User: A phenylalanine on a loop stands out in this site, ringed by side chains from a nanobody. The target is an MD-2-related lipid-recognition domain-containing protein from Vespidae.

Target: MLLLLGLCVLRLDLVQSDLQIIIDNIDVEVDEEYFGDCEAQACENDEMIAEFSLDCKLIKTLPIDGTMKAILLGMVNGEPTEPTGIDMEMSMCQLVNDTIIGGPLFNAMKVEPKCPLEPTALQVECYNPPMDNFPDFFPPGEYKFTFDLTHDDAHLFLFEVYLTLY

Starting nanobody: QVQLQESGGGLVQPGGSLRLSCAASGFTFSNYYMYWVRQAPEKGLEWVSTIYYDGDTAYYKDSVKGRFTVSRDNAKNTLYLQMNSLKPEDAAQYYCATILNEGFLFETYRGQGTQVTVSS

Co-folded model of the target and the binder:
Amino acid sequence: MLLLLGLCVLRLDLVQSDLQIIIDNIDVEVDEEYFGDCEAQACENDEMIAEFSLDCKLIKTLPIDGTMKAILLGMVNGEPTEPTGIDMEMSMCQLVNDTIIGGPLFNAMKVEPKCPLEPTALQVECYNPPMDNFPDFFPPGEYKFTFDLTHDDAHLFLFEVYLTLY
Amino acid sequence: QVQLQESGGGLVQPGGSLRLSCAASGFTFSNYYMYWVRQAPEKGLEWVSTIYYDGDTAYYKDSVKGRFTVSRDNAKNTLYLQMNSLKPEDAAQYYCATILNEGFLFETYRGQGTQVTVSS
Repeated sequence: MLLLLGLCVLRLDLVQSDLQIIIDNIDVEVDEEYFGDCEAQACENDEMIAEFSLDCKLIKTLPIDGTMKAILLGMVNGEPTEPTGIDMEMSMCQLVNDTIIGGPLFNAMKVEPKCPLEPTALQVECYNPPMDNFPDFFPPGEYKFTFDLTHDDAHLFLFEVYLTLY
Repeated sequence: QVQLQESGGGLVQPGGSLRLSCAASGFTFSNYYMYWVRQAPEKGLEWVSTIYYDGDTAYYKDSVKGRFTVSRDNAKNTLYLQMNSLKPEDAAQYYCATILNEGFLFETYRGQGTQVTVSS
């Protein structure tokens, strides 16, 4: 009657990007009042797609008035100094309600996207973020992506990805 | 509807100059980075230059540094590329581009392009 094939397609349809990206390293730093036991790492693959694992625990409800910033910088002589124009800021509730990046991520973690986000496990294994609309004209080279959730001048969740575009 | 329209391409001899323009509409031009990209026959898109919101900061592909100058006029919603000392390897279809975002939704826009031909 229904759609075992549809579920398989949804689960495996993440590799439609023309981008060739390797994650070289990931650093994660958290505020221990809000997060426990956080680890992140790059996953190796033969497809030159960005994959990472995150194993983290949210132990206190996130503040609604937290600010998330994300920025992509080009690496010049080993330093992340060259703006790419990928630079955004949003509230925590905007992130939780986002249907393009946030939605697929929360679904992969099996977390109901609720604002404020309440204590839960935050876990993915070798997740490939949707990259279908990522710009395809940035030069090959090394980049640093930073995702930084702050509240009251404190980094609650700082996620730094070092990557290579080919 | 976002629209980008390039103009100013043409035929020039090696060592010559051209000035490209890009008329932009359908978004708040002064809020976004602008880009020049190019495509030669049977090649992929190649980044040429990036210019910051306010027009004061620009970045260039190494092979065009010192020869090309990107600028913008935010009052006229227009992006420019001054190309000096043109070489045969600069021949390509030139596009202006921008990246708009709403949260994490990135949308890349580019125009139809303008052809630059360099021949003796």

Reply: That is target F137, numbering each chain sequentially rather than by an antibody scheme. The binder's framework, CDR1 and CDR3 meet it, while CDR3 also reaches a nonpolar patch around target M88 and M90. Every structure and binding effect here is computed, not measured.

User: Do Y33->S, F104->L and L105->G in the binder tighten or loosen the complex?

Reply: They loosen the modelled complex greatly. Originally, binder Y33 covers target P83 through G85, F104 meets a patch including target M68, M88 and M90, and L105 touches target I100. The mutant has no reliable pose, but shrinking all three plausibly removes too much packing surface.

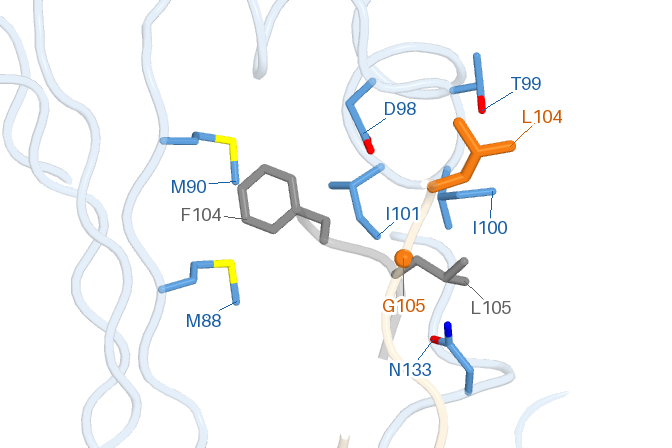
F104->L and L105->G are laid onto the earlier pose near target M88, M90 and I100, with old side chains gray, new ones orange and target residues blue. In every panel, a dashed line is a polar contact in that particular model; the text counts only contacts that most of the models share.

User: What happens to binding with Y53->H and F106->V?

Reply: Predicted binding decreases. Binder F106 rests on target I86 and M88, whereas valine keeps M88 and trades I86 for P135. Binder I99 also loses I86, and position 53 has no lasting contact either way. Poorer coverage of target I86 may contribute.

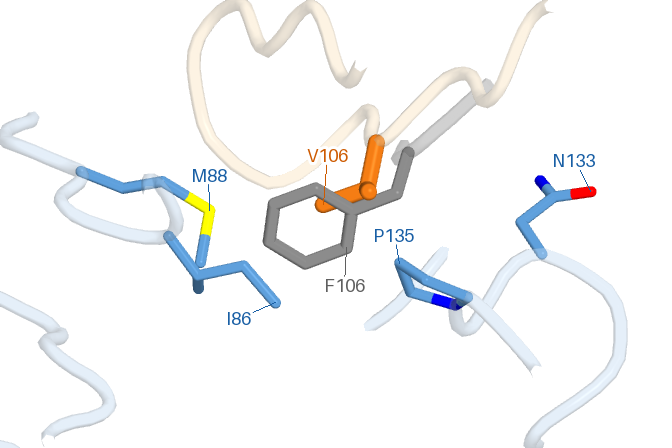
F106->V is shown with target I86, M88, N133 and P135.

User: Do Y52->F and F104->H make a better or a worse binder?

Reply: A better one, by prediction, and it becomes the running best. Binder F52 gains target P83. H104 leaves the methionines, hydrogen-bonds to target D98 and touches target I100. The pose shifts: binder I99 and N101 reach target M88, N101 bonds to the backbone of target E89, and binder F106 moves to target N133 and F134. The new contacts may outweigh the lost packing, though neither mutation is isolated.

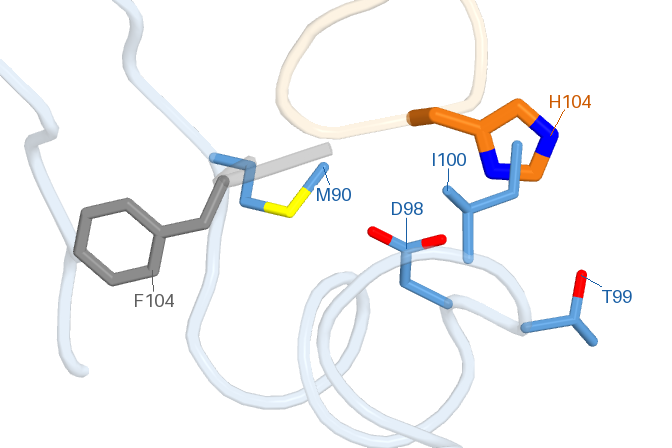
F104->H is shown near target M90, D98 and I100, with the old binder laid onto the new pose.

User: Which way do E102->F, H104->L and F106->L shift affinity?

Reply: Downward; predicted affinity drops. In a shifted pose, binder L104 reaches target M68, M90 and L95, and L106 takes target I86 and M88. The hydrogen bonds to target D98 and E89 disappear, perhaps costing more than the leucines repay. Binder position 102 has no steady partner before or after.

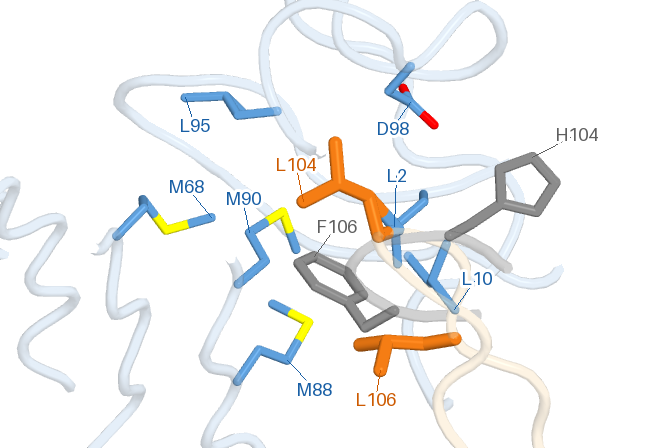
H104->L and F106->L appear with target M68, M88, M90, L95 and D98.

User: Is the mutant with Y53->K, H104->W and F106->L stronger than the running best?

Reply: Yes, it is predicted to be stronger, and all three mutations carry forward. The pose shifts, and binder W104 exchanges histidine's bond to target D98 for a pocket of target M68, A70, M88, M90, L95, I101 and F147. Binder L106 again takes target I86 and M88, while position 53 stays unengaged. The broad indole plausibly fills this nonpolar pocket better than histidine or leucine, although it does not change alone.

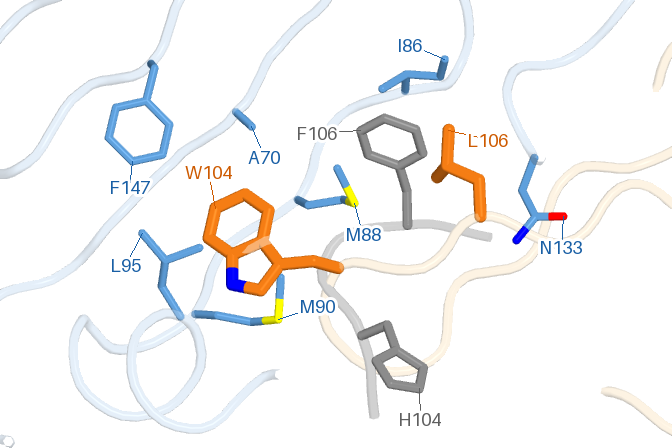
H104->W and F106->L appear with target A70, I86, M88, M90, L95 and F147.

User: Do Y35->M, F52->I and G103->I tighten or loosen the complex?

Reply: They loosen it sharply in the model, leaving no dependable pose. Beforehand, binder Y35 hydrogen-bonds to the target T84 backbone and leans on target F137, F52 touches target P83, and G103 grazes target M88 and M90. Methionine lacks tyrosine's hydroxyl, and isoleucine may crowd the space at 103.

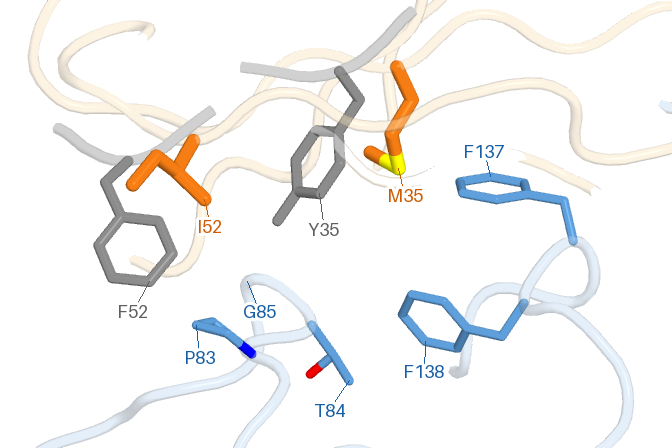
Y35->M and F52->I are drawn beside target P83, T84, G85 and F137.

User: What happens to binding with I99->K and T108->Y?

Reply: Computed binding decreases steeply. Binder I99 sits against target P135, F137 and F138, and T108 also touches F137. The mutant cannot be placed with confidence, but burying lysine's charge among those rings is probably costly, and tyrosine adds bulk.

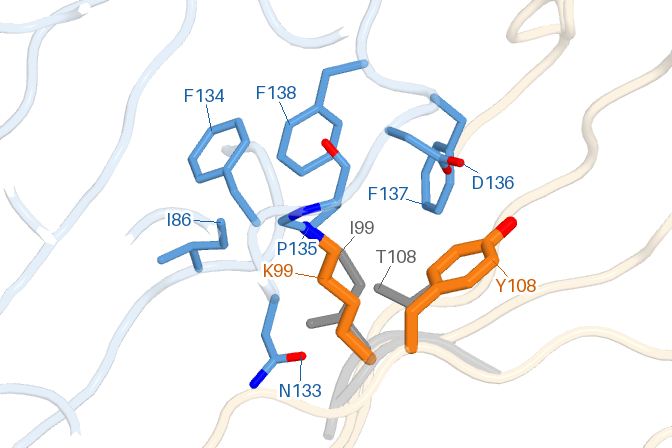
I99->K and T108->Y are laid onto the earlier pose beside target P135, F137 and F138.

User: Do Y35->N and T108->H make the binder better or worse?

Reply: Much worse, according to the prediction. Both original residues touch target F137, and the new contacts are uncertain. Asparagine may be too short to replace tyrosine's packing and its bond to target T84, though histidine could share the blame.

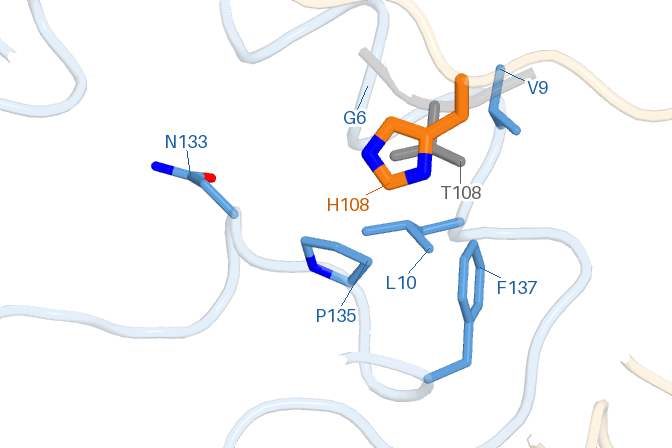
T108->H is shown with target N133, P135 and F137.

User: In which direction do Y33->H, F52->I and T108->Y move affinity?

Reply: Far downward, in the model. Binder H33 keeps target G85 but loses P83, which binder I52 still touches. Y108 stays on target F137 and binder L45 joins it, but binder A97 loses that ring, and the salt bridge from binder R110 to target D136 breaks. The larger residue at 108 may disturb the fit around this loop.

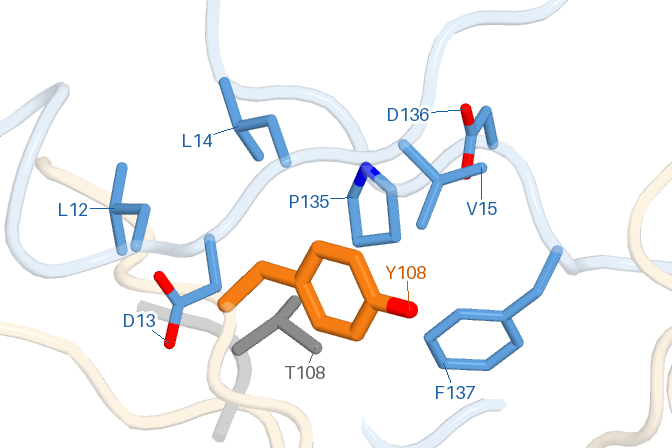
T108->Y is drawn with target P135, D136 and F137.

User: Is the mutant with F52->L and D56->S stronger than the running best?

Reply: Yes, its predicted binding is stronger, making it the new running best. Binder position 52 gives up target P83, and 56 has no stable contact in either form. Elsewhere, binder L106 gains a backbone hydrogen bond to target N133. Contacts at the mutated positions do not explain the gain.

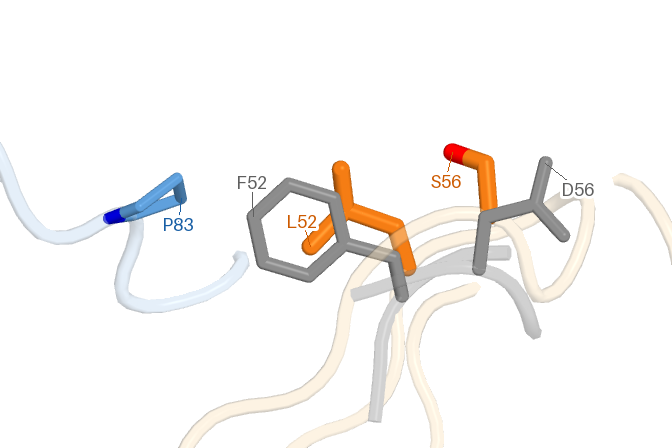
F52->L and D56->S are shown with target P83.

User: Do Y33->N and Y59->N tighten or loosen the complex?

Reply: They loosen the computed complex. The binder's tyrosines together cover target E82 through G85. N33 hydrogen-bonds to the backbone of target G85 and N59 to that of P83, while binder L106 loses its bond to target N133. The new bonds apparently do not compensate for the rings' broad packing.

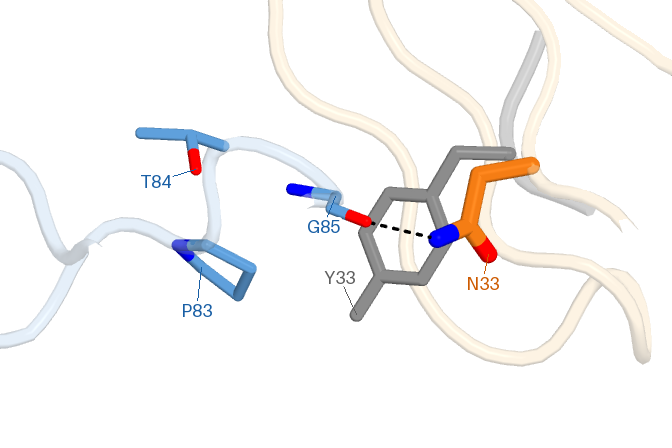
Y33->N appears beside target P83, T84 and G85.

User: What do G103->F and T108->A do to binding?

Reply: Predicted binding falls heavily. Binder position 103 goes from brushing target M88 and M90 to brushing D98, so the added ring finds little to hold. Position 108 slips from target F137 to P135. Binder W47 also loses F137, and L105 and L106 lose target N133, suggesting a disturbance beyond the mutated sites.

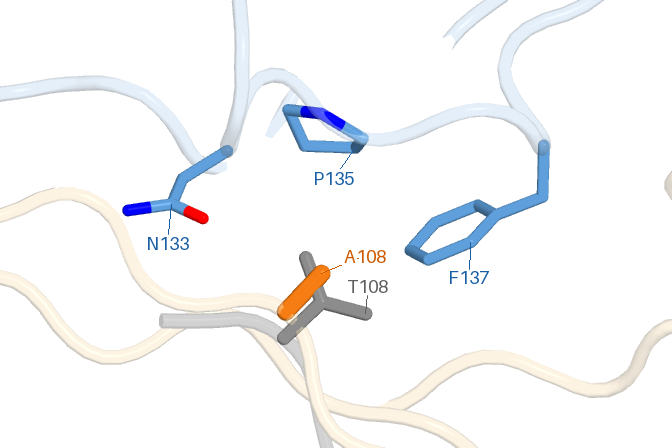
T108->A is shown with target N133, P135 and F137.

User: Is the binder better or worse with Y35->I and L105->F?

Reply: Far worse in the model, with no trustworthy pose. Isoleucine cannot supply the side-chain hydrogen bond from binder Y35 to target T84. Phenylalanine may also fit poorly where binder L105 lies against target I100 and N133.

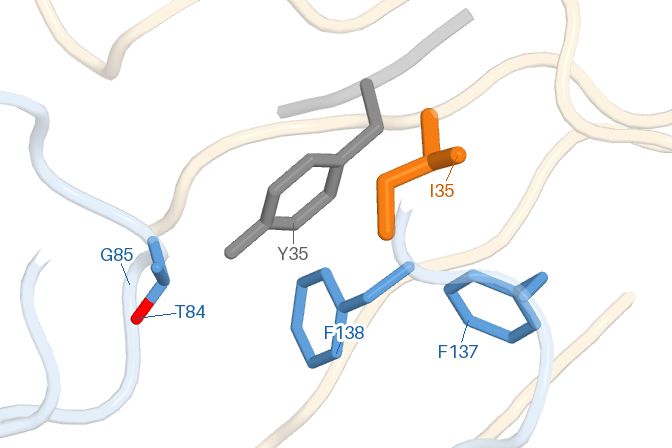
Y35->I is drawn with target T84, G85, F137 and F138.

User: Which way does affinity go with A97->Y and G103->F?

Reply: Downward; a large drop is expected. Binder A97 lies against target F137, and G103 skims target M88 and M90. The mutant's placement is unresolved, but large rings may not fit where these small residues sit.

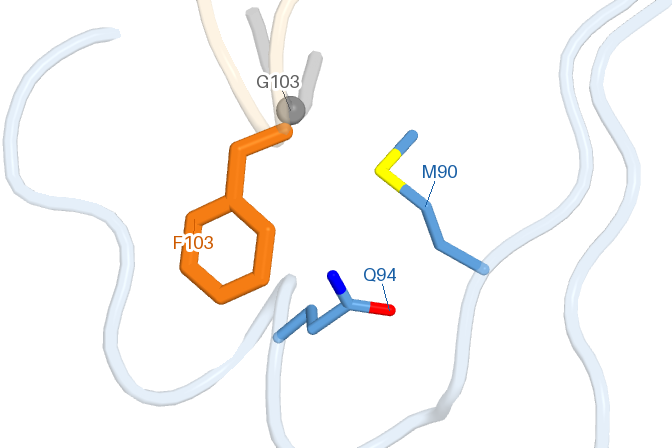
G103->F is laid onto the earlier pose near target M90 and Q94.

User: Is the mutant with N101->F, W104->F and L106->F stronger than the running best?

Reply: No, it is predicted to be weaker. Binder F101 keeps target M88 and adds D87. F104 stays in the pocket but loses target M68, while F106 trades target M88 for packing along N133 to P135, and binder L105 loses N133. Less complete coverage of the methionines may outweigh the additions.

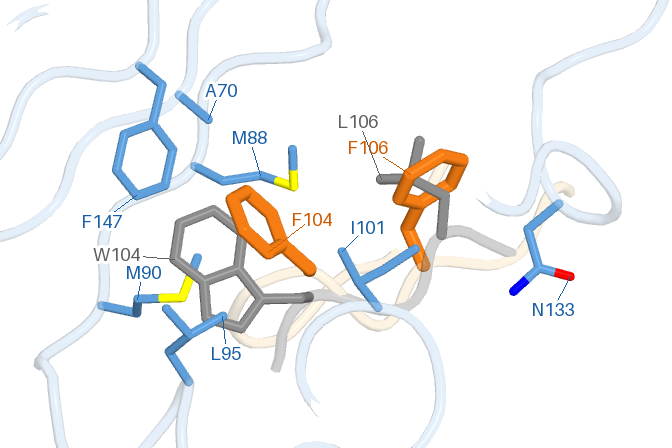
W104->F and L106->F appear with target A70, M88, M90, N133 and F147.

User: Which design is best overall?

Reply: The one carrying Y52->L, Y53->K, D56->S, F104->W and F106->L relative to the start. It is predicted to bind far better, with a confidently modelled interface.

Final nanobody: QVQLQESGGGLVQPGGSLRLSCAASGFTFSNYYMYWVRQAPEKGLEWVSTILKDGSTAYYKDSVKGRFTVSRDNAKNTLYLQMNSLKPEDAAQYYCATILNEGWLLETYRGQGTQVTVSS

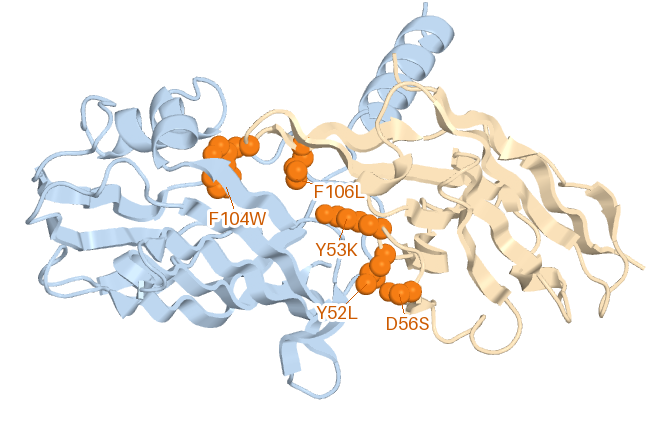
The whole final complex shows the target in pale blue and the binder in pale orange, with side chains that differ from the start as orange spheres.

User: What does this target want from a binder?

Reply: The predictions favor a large aromatic at binder 104, with tryptophan filling the target's methionine-rich pocket and leucines at 105 and 106 alongside. Around target F137, they favor a close nonpolar fit from binder V37, W47, a small A97, I99 and a compact T108, with binder R110 pairing with target D136. Along target E82 to G85, they favor tyrosines at binder 33, 35 and 59, with Y35 also bonding to the backbone.

They disfavor mutants that shrink those tyrosines, put charge at 99, add bulk at 97 or 103, or replace T108. Because the mutations come in groups, each single-position preference remains an inference.